# Interface mutations in a nanobody designed against an Ole e 1 family protein

The target was the pollen Ole e 1 allergen and extensin family protein from Oleeae.

Target sequence: MATSIADAQILGLNVTLNLNGTVNCTLNSTIGGPPFPNATVQLQCPPGINITTAITNSLGQFNLNVSVPRILPSLLNCSLVVLTPLANCNASLPPVGRLVSGPLAVVRVDIINNTITIFLRLLGLFFNAEIGSG

Starting nanobody, numbered sequentially along the chain: QVQLQESGGGSVQAGGSLRLSCVASGSTSSILEMDWYRQAPGKQRELVAGIIKGGGTEYGDFVKGRFTISRDNAKNTVYLQMDSLKPEDTAVYYCAATALTSPNTLDQYWGHGTQVTVSS

The predicted pose of the binder on its target:
Amino acid sequence: MATSIADAQILGLNVTLNLNGTVNCTLNSTIGGPPFPNATVQLQCPPGINITTAITNSLGQFNLNVSVPRILPSLLNCSLVVLTPLANCNASLPPVGRLVSGPLAVVRVDIINNTITIFLRLLGLFFNAEIGSG
Amino acid sequence: QVQLQESGGGSVQAGGSLRLSCVASGSTSSILEMDWYRQAPGKQRELVAGIIKGGGTEYGDFVKGRFTISRDNAKNTVYLQMDSLKPEDTAVYYCAATALTSPNTLDQYWGHGTQVTVSS
């Protein structure tokens, strides 16, 4: 309930991004593998621009739920980066480089009470030796 | 799938007013947000105002209450009322729309821009 036009403008738009996913201790999510627990994951929109982070649980699961001021053009190009090196979950895996997703998919958009929630889906994670090394 | 047509730009003296219009056509029911951006020569494009489906609005910090975005749903038109114009408001103003063009695709559409020139 807005008390004046100025108050309504201050309240702004309510846009929320939601991403649930699972990280496995593997170079390629299509191969499968054990969970990657206690890993820091970062949502980037566009790639290189940090929006928010989360930490995976013992099953490698994470949830990202973040409010943004509006539907940015860059929200059409989001990716996920696993900041924690794979060596942390398996010493035989590379100690440098990061798992990175391709473009995240929009799977649902809900509009409830002046709030737009954009549900994103992680399609896969793939090791990139160039990310995080320089 | 969405086309945007801007109008209302022009030249005005400082302190004057202009009203920009942006008419959307095509798959307009898929539009979630319409925005005005501006870009002056040598500067990055910046948000002026936005309005989401459901009526919520946002303004760039530089607006300071001088501009008002509004929507006429029956005409699929978004307006930008620009009052108390300053020479620093001189820029090309672009209409943009963000739409859900398939169950899992958000796309952004842009108009061609309209020139606003504010002379001192």
């Amino acid at each position: 309930m807005a008390t004046s036009i100025a108050d309504a403008q201050i309240l702004g738009l309510n846009v929320t991004l939601n991403l649930n996913g699972t990280v496995n201790c593997t170079l390629n999510s299509t191969i499968g593998g054990p969970p990657f627990p206690n890993a820091t994951v970062q949502l980037q929109c566009p790639p290189g621009i940090n929006i928010t982070t989360a930490i995976t649980n013992s099953l490698g699961q994470f949830n990202l739920n973040v409010s943004v001021p509006r539907i940015l053009p860059s929200l059409l190009n989001c990716s996920l980066v696993v900041l924690t090196p794979l060596a942390n979950c398996n010493a035989s895996l590379p100690p440098v480089g990061r798992l990175v997703s391709g473009p995240l998919a929009v799977v649902r958009v809900d509009i409830i009470n002046n709030t737009i929630t954009i549900f994103l889906r992680l399609l896969g994670l793939f090791f990139n030796a160039e990310i995080g090394s320089g | 799938q969405v086309q945007l047509q801007e109008s209302g730009g022009g030249s005005v003296q400082a302190g004057g007013s202009l009203r920009l219009s942006c008419v959307a056509s095509g798959s307009t029911s898929s539009i979630l947000e319409m925005d005005w951006y501006r870009q002056a020569p040598g500067k990055q494009r910046e948000l002026v105002a936005g309005i989401i489906k459901g009526g919520g609005t946002e303004y760039g910090d530089f607006v300071k209450g001088r501009f008002t975005i509004s929507r006429d749903n029956a005409k699929n038109t978004v307006y930008l009322q620009m009052d108390s114009l300053k020479p620093e408001d001189t820029a090309v103003y672009y209409c943009a729309a963000t739409a859900l063009t398939s169950p899992n695709t958000l796309d952004q559409y842009w108009g061609h821009g309209t020139q606003v020139t504010v002379s001192s």

All structures and effects on binding were computed rather than measured.

## The CDR loops and their hydrophobic partners

When p.Ile52Met and p.Asn104Pro were introduced into the starting nanobody, which served as the reference, predicted binding was weakened. Binder Ile52, in CDR2, had rested against target Leu13 and Ile116, and binder Asn104, in CDR3, against target Val107. The variant could not be placed reliably, so neither its contacts nor the role of each mutation could be established. The reference was retained.

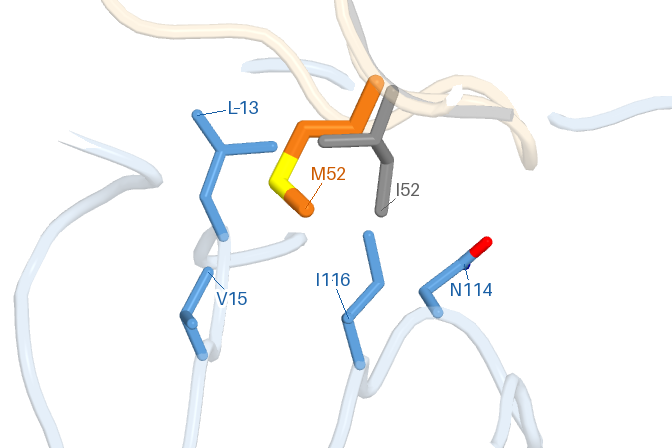
The p.Ile52Met site near target Leu13 and Ile116, with the old side chain in gray, the new one in orange and target residues in blue. Only one of the repeated predictions is pictured each time, with dashes for its possible hydrogen bonds; the text goes by what most predictions agree on, which may be fewer bonds.

Per the model, binding after p.Asn104Leu and p.Gln108Tyr moved downward relative to the reference. These CDR3 positions had contacted target Val107 and Pro73, respectively. More hydrophobic side chains might have suited such nonpolar partners, but no dependable complex emerged, and the pair was dropped.

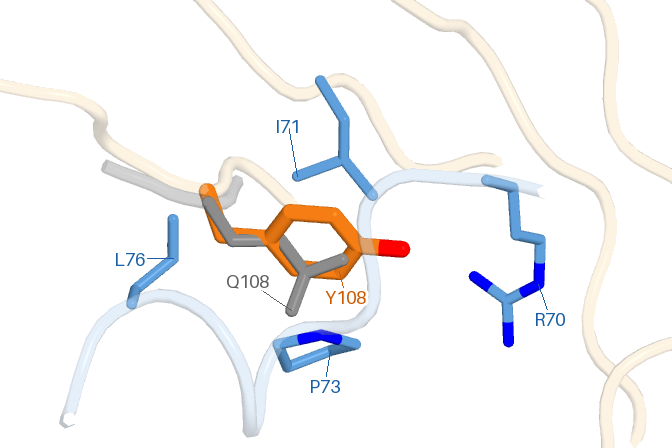
The p.Gln108Tyr site with target Ile71, Pro73 and Leu76.

Predicted binding by the design carrying p.Glu33Met and p.Gly56Met trailed that of the reference. In CDR1, Glu33 had formed a salt bridge with target Arg70 and a hydrogen bond to the backbone of target Ile71, whereas CDR2 Gly56 only grazed target Leu13. Loss of the carboxylate was a plausible cause, although the mutations were not separated and the new pose was uncertain.

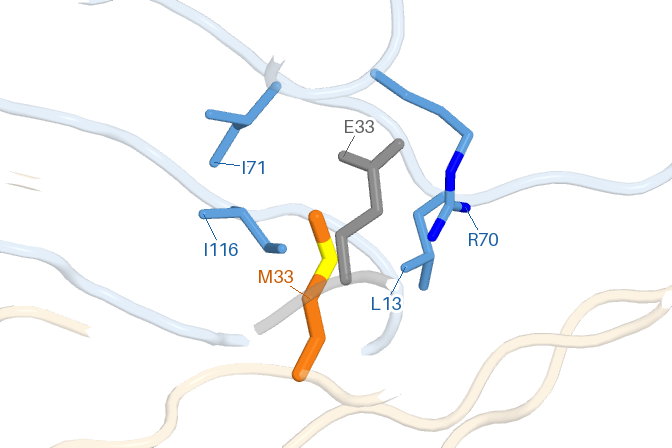
The p.Glu33Met site beside target Arg70 and Ile71.

When p.Glu58Gly was introduced, predicted binding was greatly improved. In CDR2, Glu58 had lain against target Leu13 and Pro69; glycine made only marginal contact with target Leu11 and Leu13, and the nanobody shifted. In CDR3, Thr98 gained a hydrogen bond to the backbone of target Ile71 and contact with target Leu72. Binder Leu100 moved from target Val109 to Val106, and binder Leu106 left target Ile118. Removing a charged side chain from nonpolar surroundings may have allowed a better overall fit. This design became the reference.

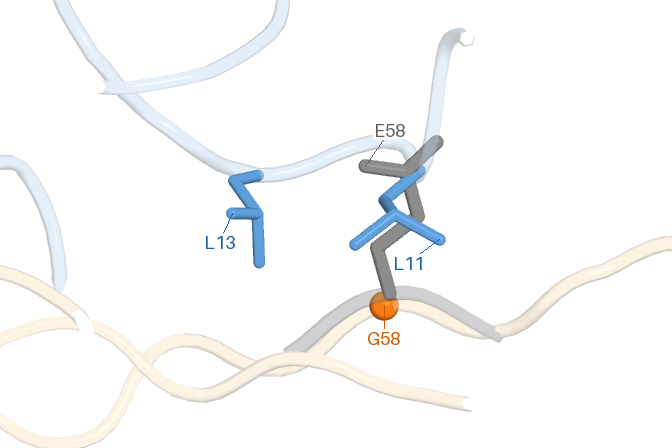
The p.Glu58Gly site near target Leu11 and Leu13, with the earlier binder superimposed on the new pose.

Modelled binding after p.Leu32Phe and p.Lys53Ile fell far below that of the reference. Binder Leu32, in CDR1, had contacted target Ile71 and Ile116, and binder Lys53, in CDR2, target Ile111. An aromatic ring or a β-branched side chain may have fitted poorly among these isoleucines, but no trustworthy pose was available to show it.

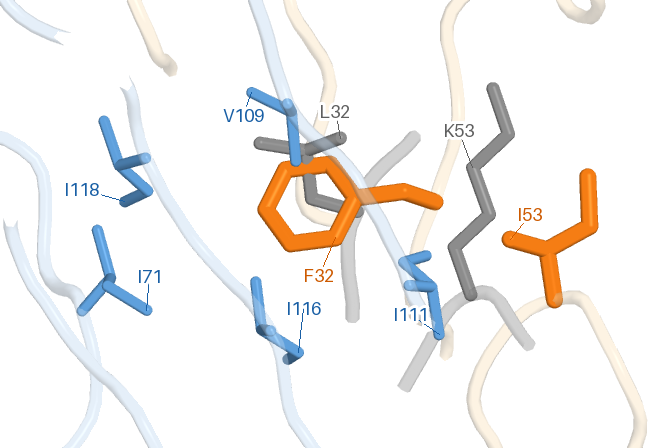
The p.Leu32Phe and p.Lys53Ile sites with target Ile71, Ile111 and Ile116.

## The polar contacts at target Arg70 and Ile71

Computed binding by the design combining p.Asp35Tyr and p.Ile52Lys lagged far behind that of the reference. In CDR1, Asp35 had formed a salt bridge with target Arg70, while binder Ile52 sat against target Leu13, Val15 and Ile116. The design, whose pose was unresolved, removed a complementary charge and put a charge at a hydrophobic contact; either could have been responsible.

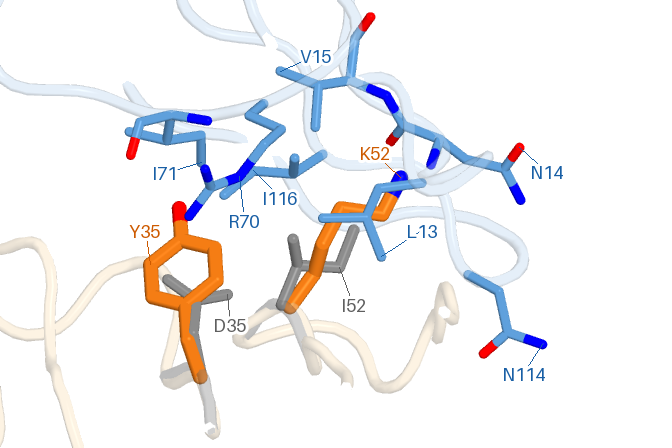
The p.Asp35Tyr and p.Ile52Lys variant overlaid on the earlier pose, with target Leu13, Val15, Arg70 and Ile116.

When p.Asp35Arg was introduced alone, predicted binding was severely weakened. The acidic partner of target Arg70 had been replaced by a longer, positive side chain, and the model found no convincing placement. The lost salt bridge was the likely cause, perhaps compounded by repulsion.

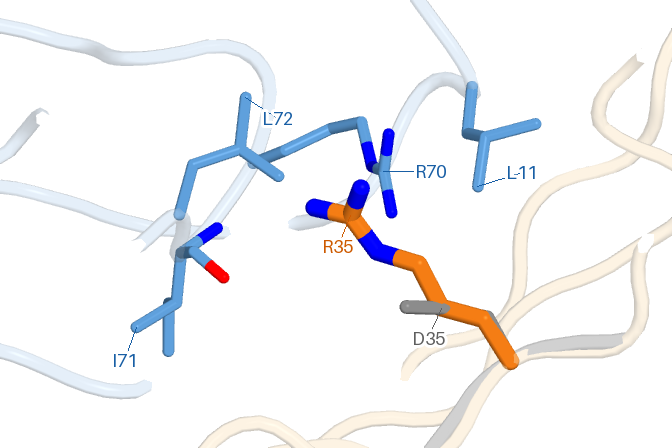
The p.Asp35Arg variant overlaid on the earlier pose, near target Arg70, Ile71 and Leu72.

According to the model, binding after p.Gly58Ser and p.Thr98Val moved sharply downward. Valine resembles threonine in shape but lacks the hydroxyl through which binder Thr98 presumably bonded to the backbone of target Ile71. Serine, meanwhile, restored a side chain close to target Leu11 and Leu13. With both changed together and the pose in doubt, their effects could not be distinguished.

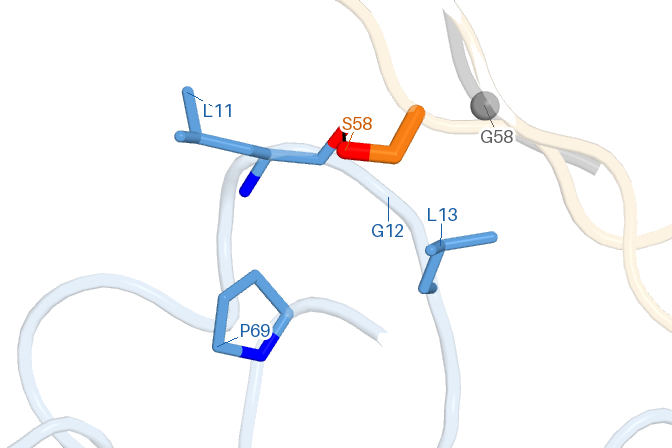
The p.Gly58Ser site with target Leu11, Leu13 and Pro69.

Predicted binding by the design with p.Glu33Tyr and p.Gly58Trp trailed the reference by a wide margin. It lacked the glutamate that had engaged target Arg70 and the Ile71 backbone, and carried a large indole where glycine had skimmed target Leu11 and Leu13. Lost charge pairing and crowding were both possible, though the complex was not reliably modelled.

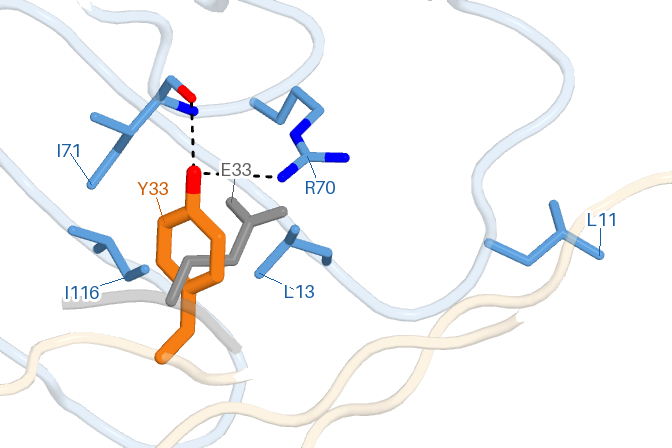
The p.Glu33Tyr site with target Leu13, Arg70 and Ile71.

When p.Asp35Lys was introduced into the reference, computed binding was greatly weakened. No credible pose accompanied the loss of the salt bridge to target Arg70. Lysine thus behaved like arginine, supporting the inference that this binder position called for a negative charge.

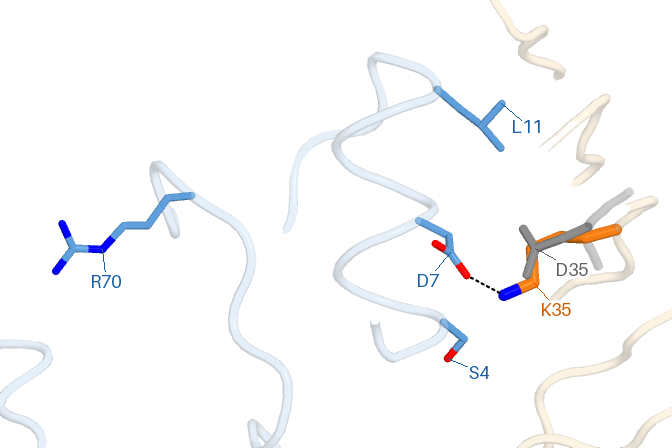
The p.Asp35Lys site with target Asp7, Leu11 and Arg70.

## The target strands and adjoining loops

Per the model, binding after p.Leu100Ile moved neither appreciably up nor down. Isoleucine preserved the CDR3 contact with target Val106, although binder Leu106 lost a contact with target Ile71. The site appeared to accept either aliphatic isomer, and the reference, still carrying only p.Glu58Gly, was kept.

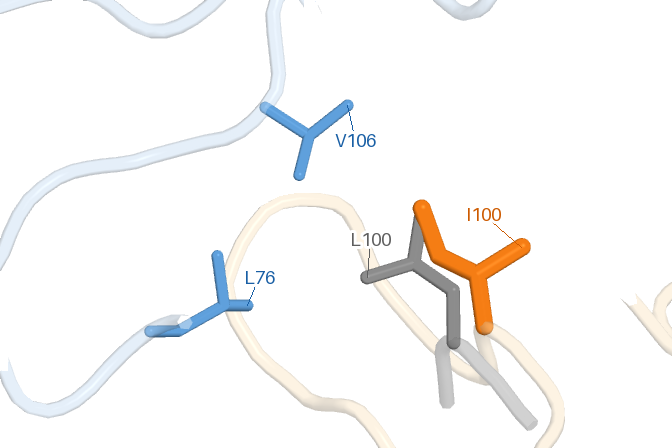
The p.Leu100Ile site with target Leu76 and Val106.

Predicted binding by the design carrying p.Gly54Ser and p.Asn104Thr surpassed that of the reference. In CDR2, Gly54 had scarcely reached target Ile111 and Asn114; serine packed against both and against target Thr115, and formed hydrogen bonds to the target backbone at Asn114 and Thr115. Binder Thr104 simply kept the asparagine's contact with target Ala105. The new bonds offered a plausible explanation, although neither mutation was examined alone. Both were carried forward.

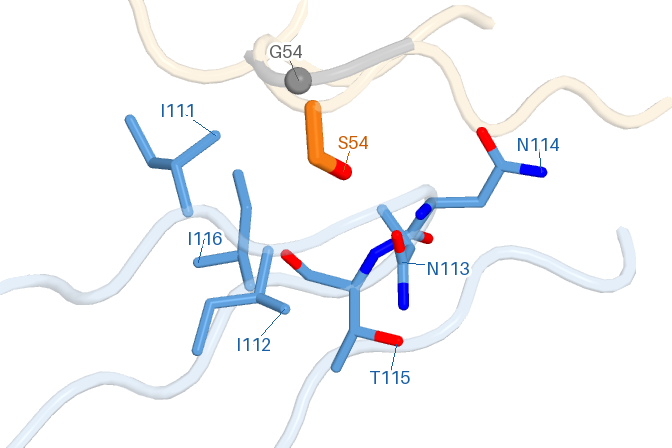
The p.Gly54Ser site with target Ile111, Asn114 and Thr115.

When p.Gly58Asp and p.Tyr59His were introduced into this new reference, predicted binding was markedly weakened. These CDR2 positions had lightly brushed target Ile10, Leu11 and Leu13. The variant's orientation was uncertain, but a carboxylate at binder position 58 may again have been ill suited to the neighbouring leucines.

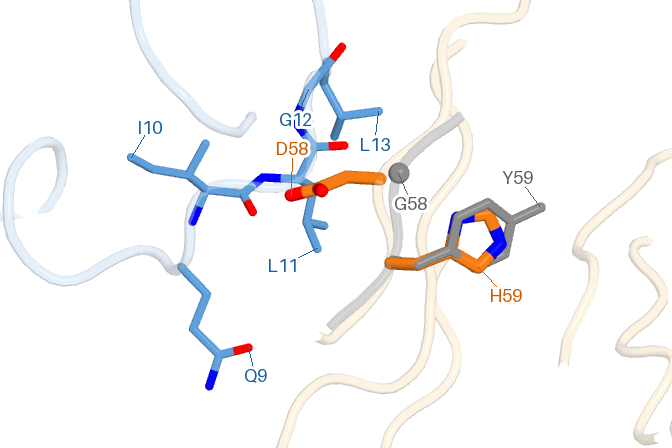
The p.Gly58Asp and p.Tyr59His variant overlaid on the earlier pose, with target Ile10, Leu11 and Leu13.

Modelled binding after p.Leu32Val and p.Thr105Asn dropped steeply. Binder Leu32 had leaned on target Ile71, while CDR3 Thr105 lay at the edge of contact with target Leu76. The shorter valine may have failed to reach its partner, a conjecture that the poorly defined complex could not confirm.

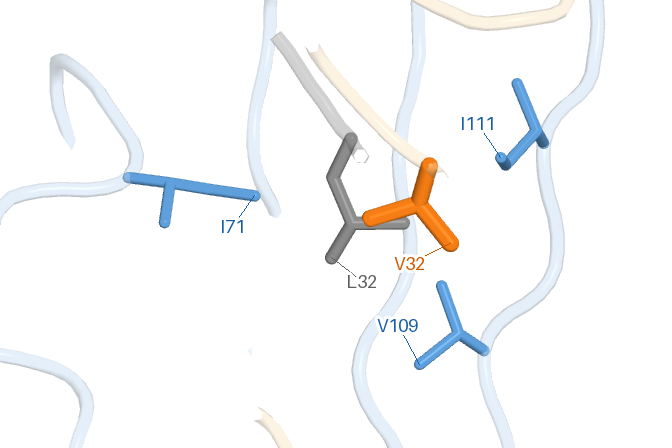
The p.Leu32Val site with target Ile71, Val109 and Ile111.

Computed binding by the design with p.Gly55Phe and p.Leu100Phe fell far short of the reference. In CDR2, Gly55 had just grazed target Asn113 and Asn114, and binder Leu100 had contacted target Val106. No reliable pose was obtained; either ring may have been too bulky, or the loop may have needed glycine's flexibility.

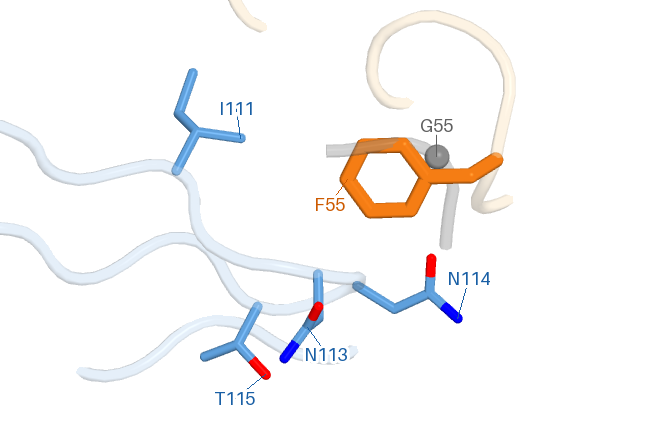
The p.Gly55Phe site with target Asn113 and Asn114.

When p.Asp35Ala and p.Tyr59Asn were introduced, predicted binding was strongly weakened. Alanine could not pair with target Arg70, and asparagine replaced a ring that only lightly touched target Ile10 and Leu11. Despite the second mutation and an unresolved pose, the result agreed with the other replacements of binder Asp35.

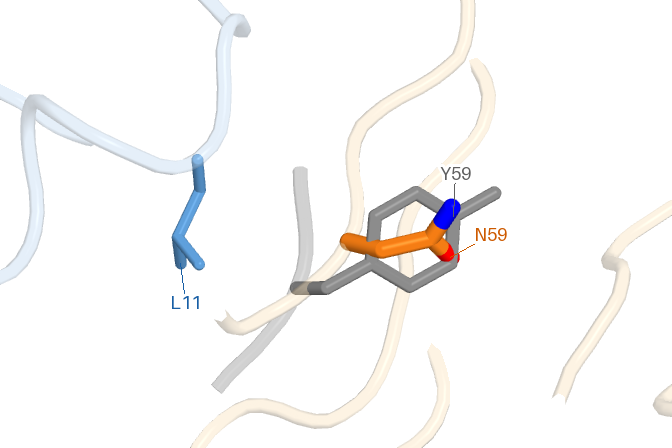
The p.Tyr59Asn site beside target Leu11.

Per the model, binding after p.Ile52Leu and p.Thr105Arg moved upward relative to the reference. Binder Leu52 met the same target residues as isoleucine had (Leu13, Val15 and Ile116), and binder Arg105, like threonine, hardly touched target Leu76. The contacts therefore did not explain the gain. Both mutations were retained.

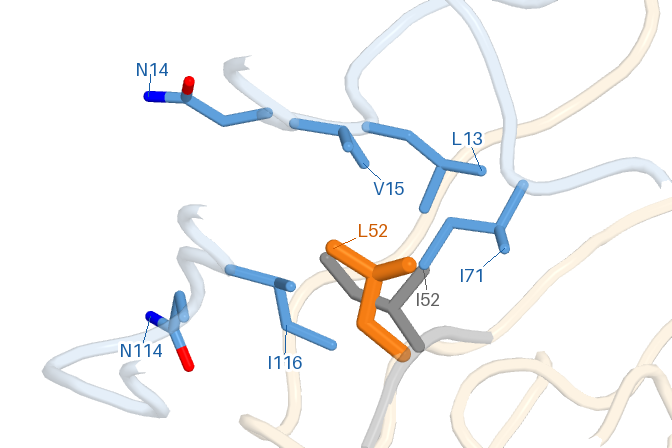
The p.Ile52Leu site with target Leu13, Val15 and Ile116.

## The interface as a whole

The best design combined p.Ile52Leu, p.Gly54Ser, p.Glu58Gly, p.Asn104Thr and p.Thr105Arg. Its interface was modelled with confidence, and its predicted binding far exceeded that of the starting nanobody.

Final sequence: QVQLQESGGGSVQAGGSLRLSCVASGSTSSILEMDWYRQAPGKQRELVAGILKSGGTGYGDFVKGRFTISRDNAKNTVYLQMDSLKPEDTAVYYCAATALTSPTRLDQYWGHGTQVTVSS

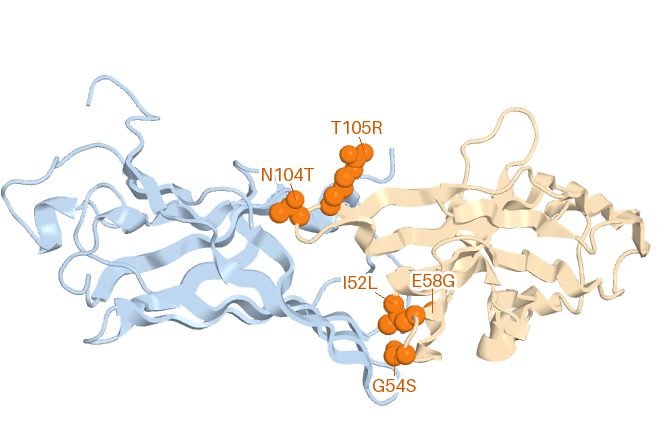
The final complex, with the target in pale blue, the binder in pale orange and side chains that differ from the start as orange spheres.

The predictions favored a binder with acidic Glu33 and Asp35 paired to target Arg70, supported by framework Tyr37 and Leu47, and with Glu33 and Thr98 hydrogen bonded to the backbone of target Ile71. Around this polar centre they favored aliphatic side chains: binder Leu32 on target Ile71, leucine or isoleucine at binder position 52 on target Leu13, Val15 and Ile116, and either isomer at binder position 100 on target Val106. Binder Leu106, never varied, covered target Ile71, Pro73, Leu75 and Leu76. In CDR2, the preferred design had glycine at position 58 and a small hydrogen-bonding serine at position 54.

The clearest features to avoid were a positive charge at binder position 35 and glutamate at position 58. Paired mutations also argued, less directly, against other side chains at binder position 58, against removing Glu33 or the Thr98 hydroxyl, and against adding aromatic bulk to the contacting loops.